Tuning a nanobody against a DUF2203 protein

The target is a DUF2203 domain-containing protein from Actinomycetota, and the binder is a 119-residue nanobody. Every structure and change in binding described here comes from computation, not measurement.

Target sequence: MAVADRYFTPTEANELLPTVRPLVEGMVAHRRALAVATVRHAQIATKIAGNGGGVRPHEVDELQATIDDEAVEIVRCATALQELGLLVKDLDEGLVDFPALRGDEEVLLCWRLGEDEVAFWHSLDEGFAGRKPLPIE

Starting design: QVQLVESGGGLVQAGGSLRLSCAASGYIDKTMDYGWYRQAPGKERELVAGIFVKFDYTYYADSVKGRFTISRDNAKNTVYLQMNSLKPEDTAVYYCAAWRLSTYFWKYWGQGTQVTVSS

The two are predicted to dock like this:
């Protein structure tokens, strides 16, 4: 794992959250749209291989274009989050961590999509399940 | 934990061709996606071509479609960018990048290779 490019205080993390939230929302939404399109694409491919009935001529092309666009958008959102200094811990649940310090010790401020604010932290080895409420002590 | 080393950059006249290589090493598996990015002076780094392995999809930015081709040699863990019909506007530092679209996301970058297209 690369050394963190910056460390956040809880205040700094919460001040950045208006920028972070739309990126995480986009990342999760594009991830889900990709999953739906991929399932639909596979279903249509099975019908074509079987007997070809019931498939519109351009539906496969439209689904492929959707899959292509969604994959690129997931990477764009996740890359933007990484460039802000965050760790993207779960693309499906929208979980991100902000590198932070407890004295000289590296810790993580933890935020998941749907939470109003950055309100939790954990050690590097504890993860989401071990998170504790602020303040960092 | 993933190292990416680009090669093949250089000076070429407009209309010419170059082939960039990106050798990947370290913790590499067959689920890795790859991209070529470029950054011209004073501009932001942009994705110009990508391979999304899980979806069997290749991406090209509009500015390079029909001129650039991305490819991969799994046996060598090497990704290529064939650049044809080069224009002065293609002048940039080209970076290889690698990531996985799993639950966890982290993008690794190479050091970059300069491509200069003279008129």

Numbering is sequential along each chain, not by an antibody scheme. The binder's CDR2 loop lays Phe52, Phe55, Tyr57 and Tyr59 against a helical surface around target Ile67 to Val75. In CDR3, Trp99 and Leu101 meet target Val75, while Thr103 and Phe105 form backbone-to-backbone hydrogen bonds with target Leu91 and Val88, respectively. Each mutant is built on, and compared with, the best design so far, called the template.

1. The mutant has leucine in place of Phe55, which touches target Leu34, Ile67 and Ala71, and tyrosine in place of Phe105, which touches target Ala78, Val88 and Leu91. The prediction is a large regression from the template. No reliable pose emerges. The added hydroxyl may suit its nonpolar surroundings poorly, though the two replacements cannot be separated.

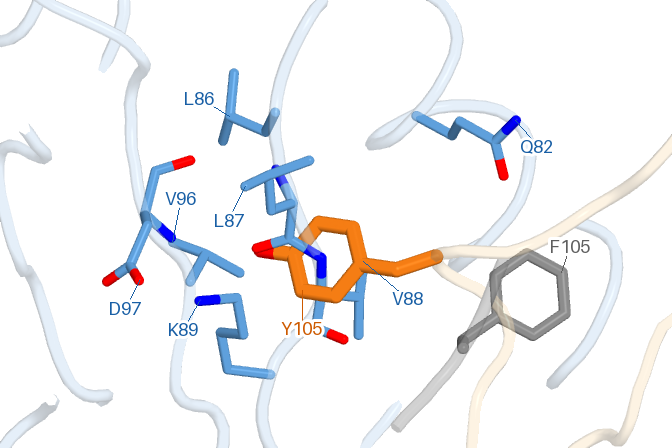
Tyrosine in place of Phe105, overlaid on the template's pose near target Gln82 and Val88, with the old side chain gray, the new orange and the target blue. Each close-up shows one of several predicted models, with close polar atoms joined by dashes; some don't hold up in repeat predictions, and the text doesn't count them.

2. Valine in place of Tyr59 accompanies leucine in place of Tyr104. The old rings rest on target Val72 and Lys89, respectively. The predicted grip loosens greatly. The binder cannot be placed with confidence, so no contacts explain the loss.

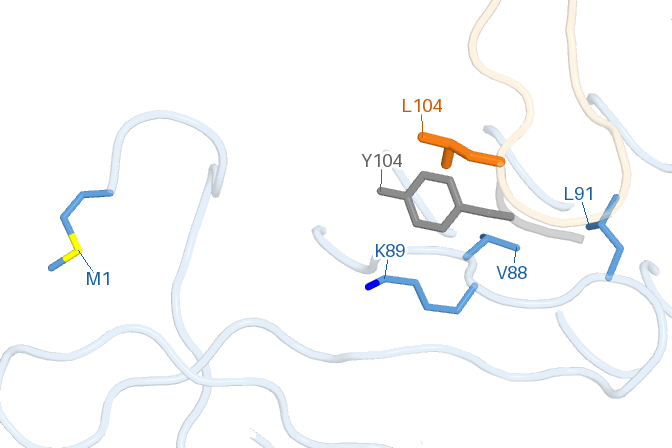
Leucine in place of Tyr104, near target Val88, Lys89 and Leu91.

3. Phenylalanine goes in place of Ser102, whose backbone hydrogen-bonds to target Arg31, and asparagine in place of Lys107, which bonds to target Thr79 and, through its backbone, Gln82. The computed effect on binding is strongly detrimental. The pose is uncertain, but the shorter asparagine may fail to reach target Thr79.

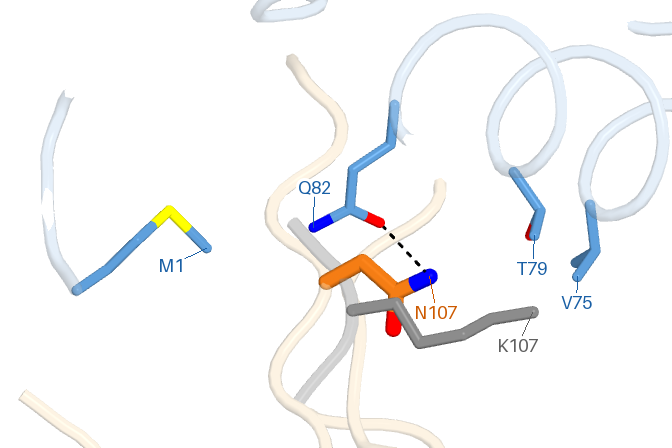
Asparagine in place of Lys107, near target Thr79 and Gln82.

4. This mutant has serine in place of Tyr57, which lies against target Asp68, and aspartate in place of Tyr104, which lies against target Lys89. It is classed as affinity-enhancing in the prediction and becomes the template. Ser57 hydrogen-bonds to target Asp68, and Asp104 keeps the lysine contact. Binder Leu101 loses its backbone bond to target Arg31, and Phe105 its contact with target Leu91. Polar groups plausibly suit these charged neighbors better than rings do, although no salt bridge appears.

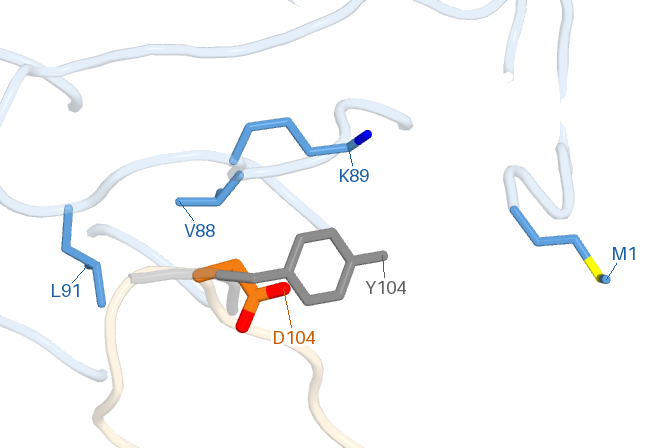
Aspartate in place of Tyr104, near target Val88, Lys89 and Leu91.

5. Methionine in place of Phe55 comes with threonine in place of Phe105. The first ring meets target Leu34, Ile67 and Ala71, and the second now meets target Val75, Ala78 and Val88. Predicted binding shows a large decrease. No dependable pose results; threonine may be too small and polar to cover the second patch.

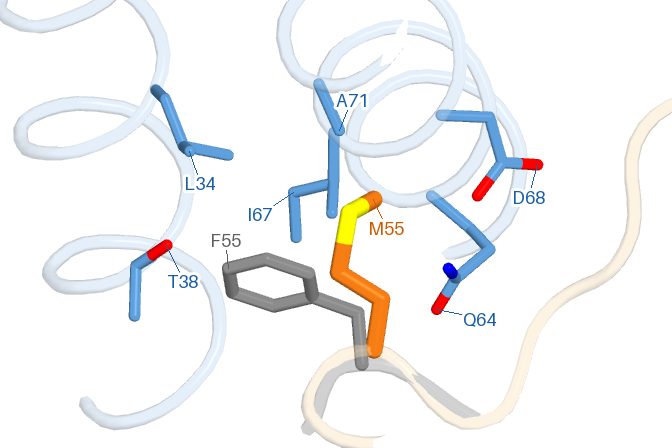
Methionine in place of Phe55, overlaid on the template's pose near target Leu34, Ile67 and Ala71.

6. Aspartate stands in place of Tyr59, which touches target Val72, and isoleucine in place of Thr103, which touches target Asp90 and bonds to the target's Leu91 backbone. Modelled binding falls far behind the template's. The placement is unresolved, but a charge beside valine and a hydrocarbon beside aspartate could both be mismatches.

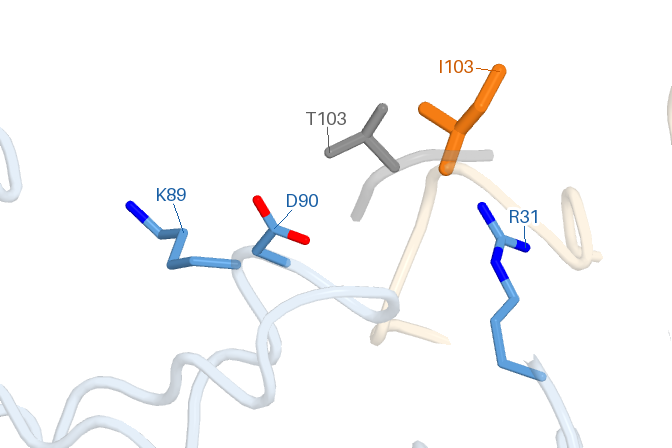
Isoleucine in place of Thr103, overlaid on the template's pose near target Arg31, Lys89 and Asp90.

7. The replacements are valine in place of Phe105, which covers target Val75, Ala78 and Val88, and arginine in place of Trp106, which rests on target Gln82 and Leu87. The grip is predicted to loosen sharply. No trustworthy pose is found. Removing adjacent rings may strip too much nonpolar surface from CDR3.

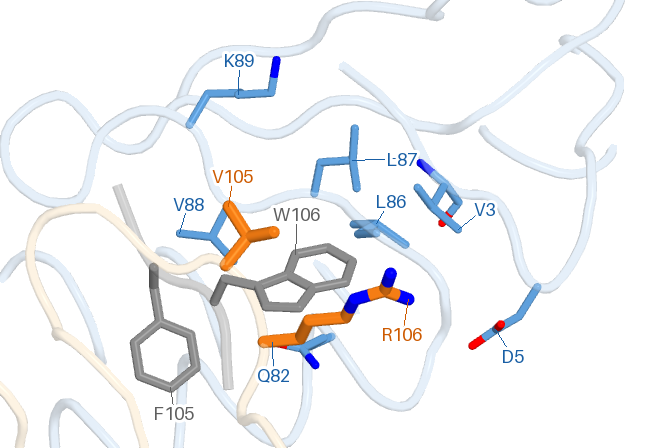
Valine in place of Phe105 and arginine in place of Trp106, overlaid on the template's pose near target Gln82, Leu87 and Val88.

8. Glycine in place of Thr103 joins serine in place of Phe105. The old residues pair with the target backbone at Leu91 and Val88. The predicted effect on binding is severely detrimental. Both new residues only graze the target, and their backbone bonds vanish, as does the bond from binder Ser102 to target Arg31. The original side chains probably help hold the loop where its backbone can pair.

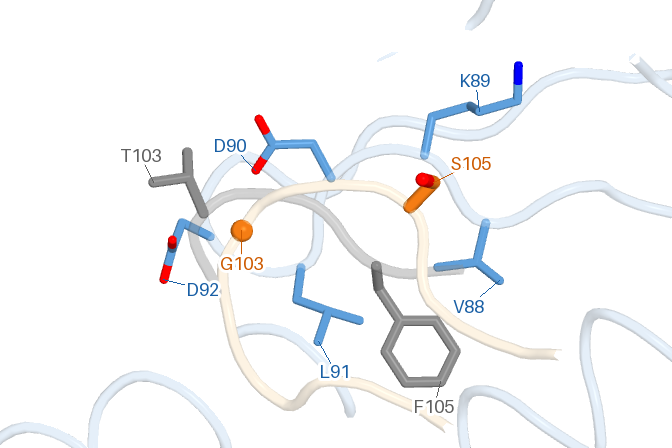
Glycine in place of Thr103 and serine in place of Phe105 near target Val88 to Leu91, with the template overlaid on the new pose.

9. This mutant carries arginine in place of Asp104, which touches target Lys89, and lysine in place of Trp106, which touches target Gln82 and Leu87. The prediction classes it as strongly affinity-reducing. Its pose is unsettled, though repulsion between the added positive charges and target Lys89 is a plausible cause.

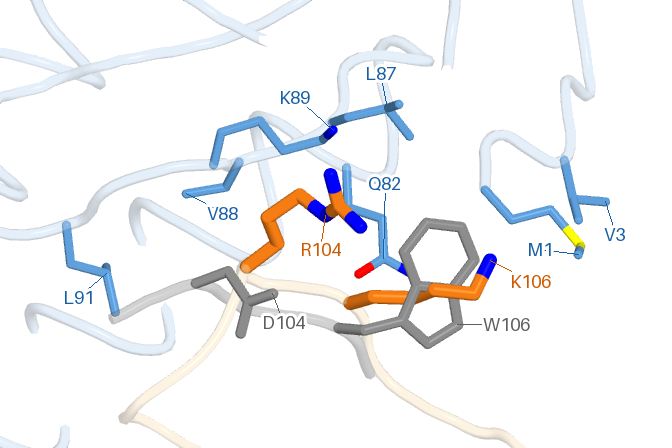
Arginine in place of Asp104 and lysine in place of Trp106, overlaid on the template's pose near target Gln82, Leu87 and Lys89.

10. Valine goes in place of Tyr59, which rests on target Val72, and aspartate in place of Ser102, whose backbone bonds to target Arg31. Predicted binding increases, and both replacements enter the template. Val59 touches target Asp68 as well as Val72, and Asp102 keeps the backbone bond, while binder Trp106 leaves target Gln82. A negative charge near the arginine may help. Val59 also appeared in mutant 2, so that loss probably reflects its partner replacement or the earlier template.

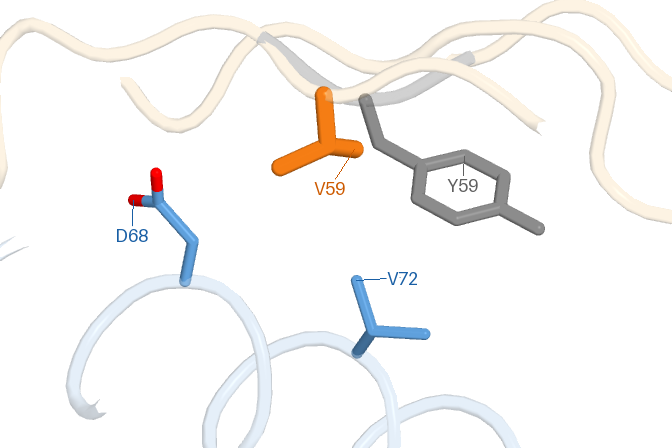
Valine in place of Tyr59, near target Asp68 and Val72.

11. Leucine in place of Phe52 is paired with valine in place of Thr103. The ring spans target Ala71, Val72 and Val75, and the threonine sits at target Asp90 and Leu91. The computed result is a steep regression from the template. The binder shifts: Leu52 loses target Val72, and Val103 lacks the backbone bond to target Leu91. New links, including a salt bridge from Asp104 to target Lys89, apparently cannot compensate.

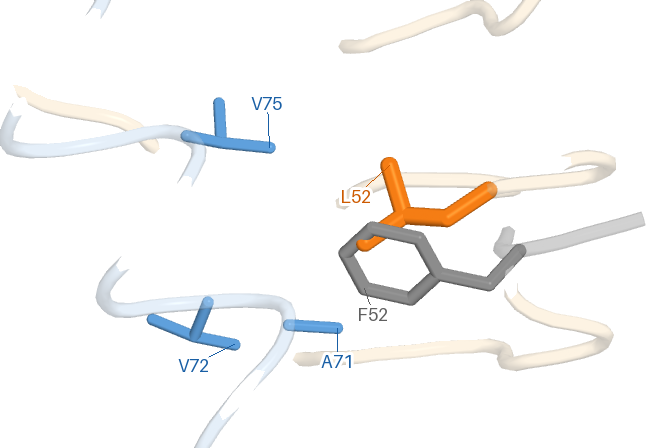
Leucine in place of Phe52, near target Ala71, Val72 and Val75.

12. The mutant has leucine in place of Phe55, which touches target Leu34, Ile67 and Ala71, and isoleucine in place of Trp106, which touches target Leu87. The predicted grip tightens, and this becomes the template. Leu55 retains only target Ile67, and Ile106 merely brushes target Gln82, so the contacts do not explain the gain. Leucine's acceptance here does point toward Tyr105 as the problem in mutant 1.

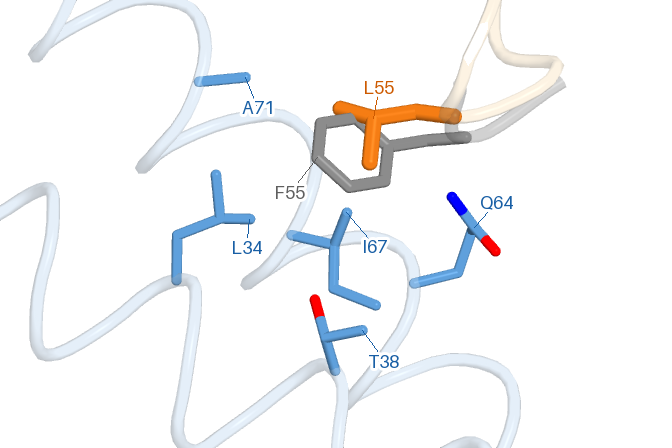
Leucine in place of Phe55, near target Leu34, Ile67 and Ala71.

13. Glycine stands in place of Asp104, which meets target Lys89, and aspartate in place of Lys107, which bonds to target Thr79 and Gln82. The modelled effect on binding is detrimental. Both new residues hardly reach the target. Binder Phe105 picks up a backbone bond to target Gln82 and Leu55 reaches target Leu34, which may soften the loss of the lysine's bonds.

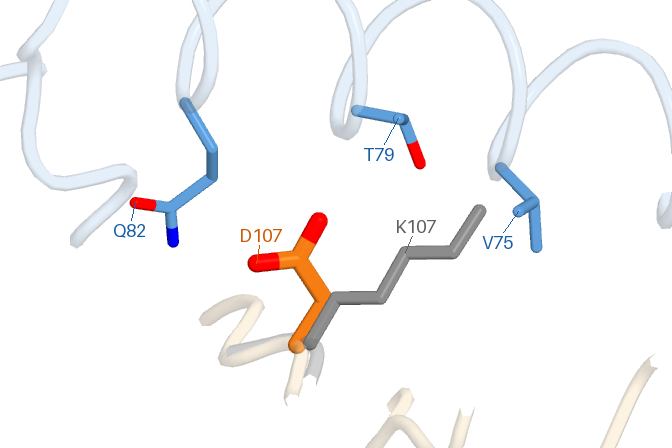
Aspartate in place of Lys107, near target Thr79 and Gln82.

14. Proline goes in place of Ser57, which hydrogen-bonds to target Asp68, and leucine in place of Phe105, which covers target Val75, Ala78, Thr79 and Val88. The mutant is predicted to be strongly affinity-reducing. No convincing pose appears. Proline cannot donate serine's hydrogen bond and leucine lacks the ring's breadth, so either could be responsible.

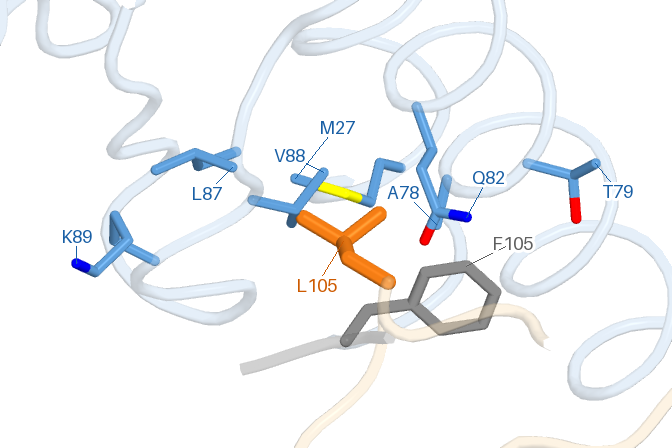
Leucine in place of Phe105, overlaid on the template's pose near target Ala78, Thr79 and Val88.

15. Serine in place of Phe52 comes with threonine in place of Lys107. The ring lies on target Ala71, Val72 and Val75, and the lysine bonds to target Thr79 and Gln82. Computed binding decreases greatly. The pose is doubtful, but these short side chains probably give up both nonpolar cover and reach.

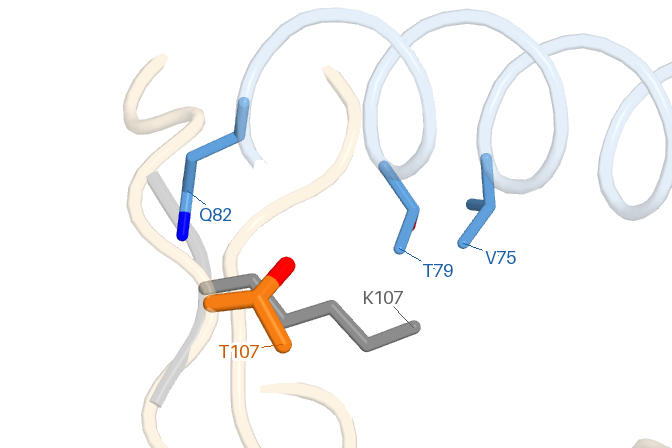
Threonine in place of Lys107, overlaid on the template's pose near target Thr79 and Gln82.

16. The replacements are phenylalanine in place of Asp104, beside target Lys89, and leucine in place of Phe105, on target Val75, Ala78, Thr79 and Val88. Predicted binding drops far below the template's. The pose shifts, with Phe104 moving onto nonpolar target residues including Leu34, Ile74 and Val75. Leu105 touches only target Val88, and backbone bonds to target Val88 and Arg31 disappear. The relocated ring seems to gain packing at the cost of the loop's alignment.

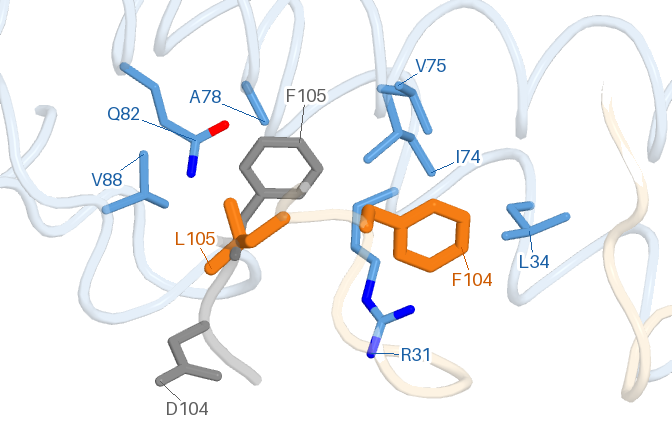
Phenylalanine in place of Asp104 and leucine in place of Phe105, near target Leu34, Ile74, Val75 and Val88.

17. This mutant has tyrosine in place of Leu55, which touches target Ile67, and tyrosine in place of Asp102, whose backbone bonds to target Arg31. The predicted grip neither tightens nor loosens appreciably, and the template stays. Tyr55 adds target Leu34, Leu101 gains target Leu91, and Tyr102 keeps the backbone bond. Both positions may be tolerant, or their effects may cancel.

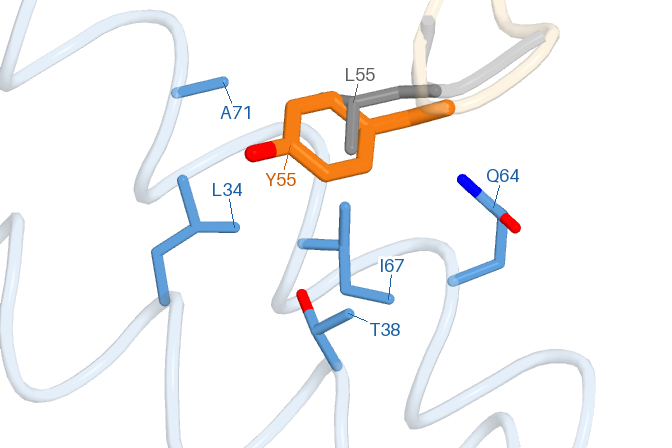
Tyrosine in place of Leu55, near target Leu34 and Ile67.

The best design is mutant 12, carrying Leu55, Ser57, Val59, Asp102, Asp104 and Ile106. It is predicted to bind far better than the starting design, with a confidently modelled interface.

Final design: QVQLVESGGGLVQAGGSLRLSCAASGYIDKTMDYGWYRQAPGKERELVAGIFVKLDSTVYADSVKGRFTISRDNAKNTVYLQMNSLKPEDTAVYYCAAWRLDTDFIKYWGQGTQVTVSS

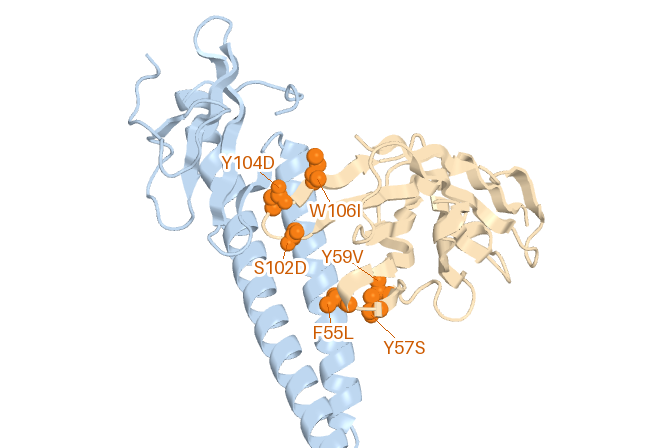
The final complex, with the target pale blue, the binder pale orange and side chains that differ from the start as orange spheres.

The predictions favor a nonpolar center covering target Ala71, Val72, Ile74, Val75 and Ala78, supplied by binder Phe52, Trp99, Leu101 and Phe105, with framework Leu47 alongside. They also favor keeping CDR3's backbone bonds to target Arg31, Val88 and Leu91, with threonine at binder position 103 and the long Lys107 reaching target Thr79 and Gln82.

Around that center, they favor a small hydrogen-bond donor at binder position 57 facing target Asp68, and aspartates at 102 and 104 near target Arg31 and Lys89. Aliphatic side chains suffice at binder positions 55, 59 and 106. Because the replacements come in pairs, each preference is an inference. The predictions argue against positive charge near target Lys89, shortening binder Lys107, and replacing Phe52 or, most consistently, Phe105.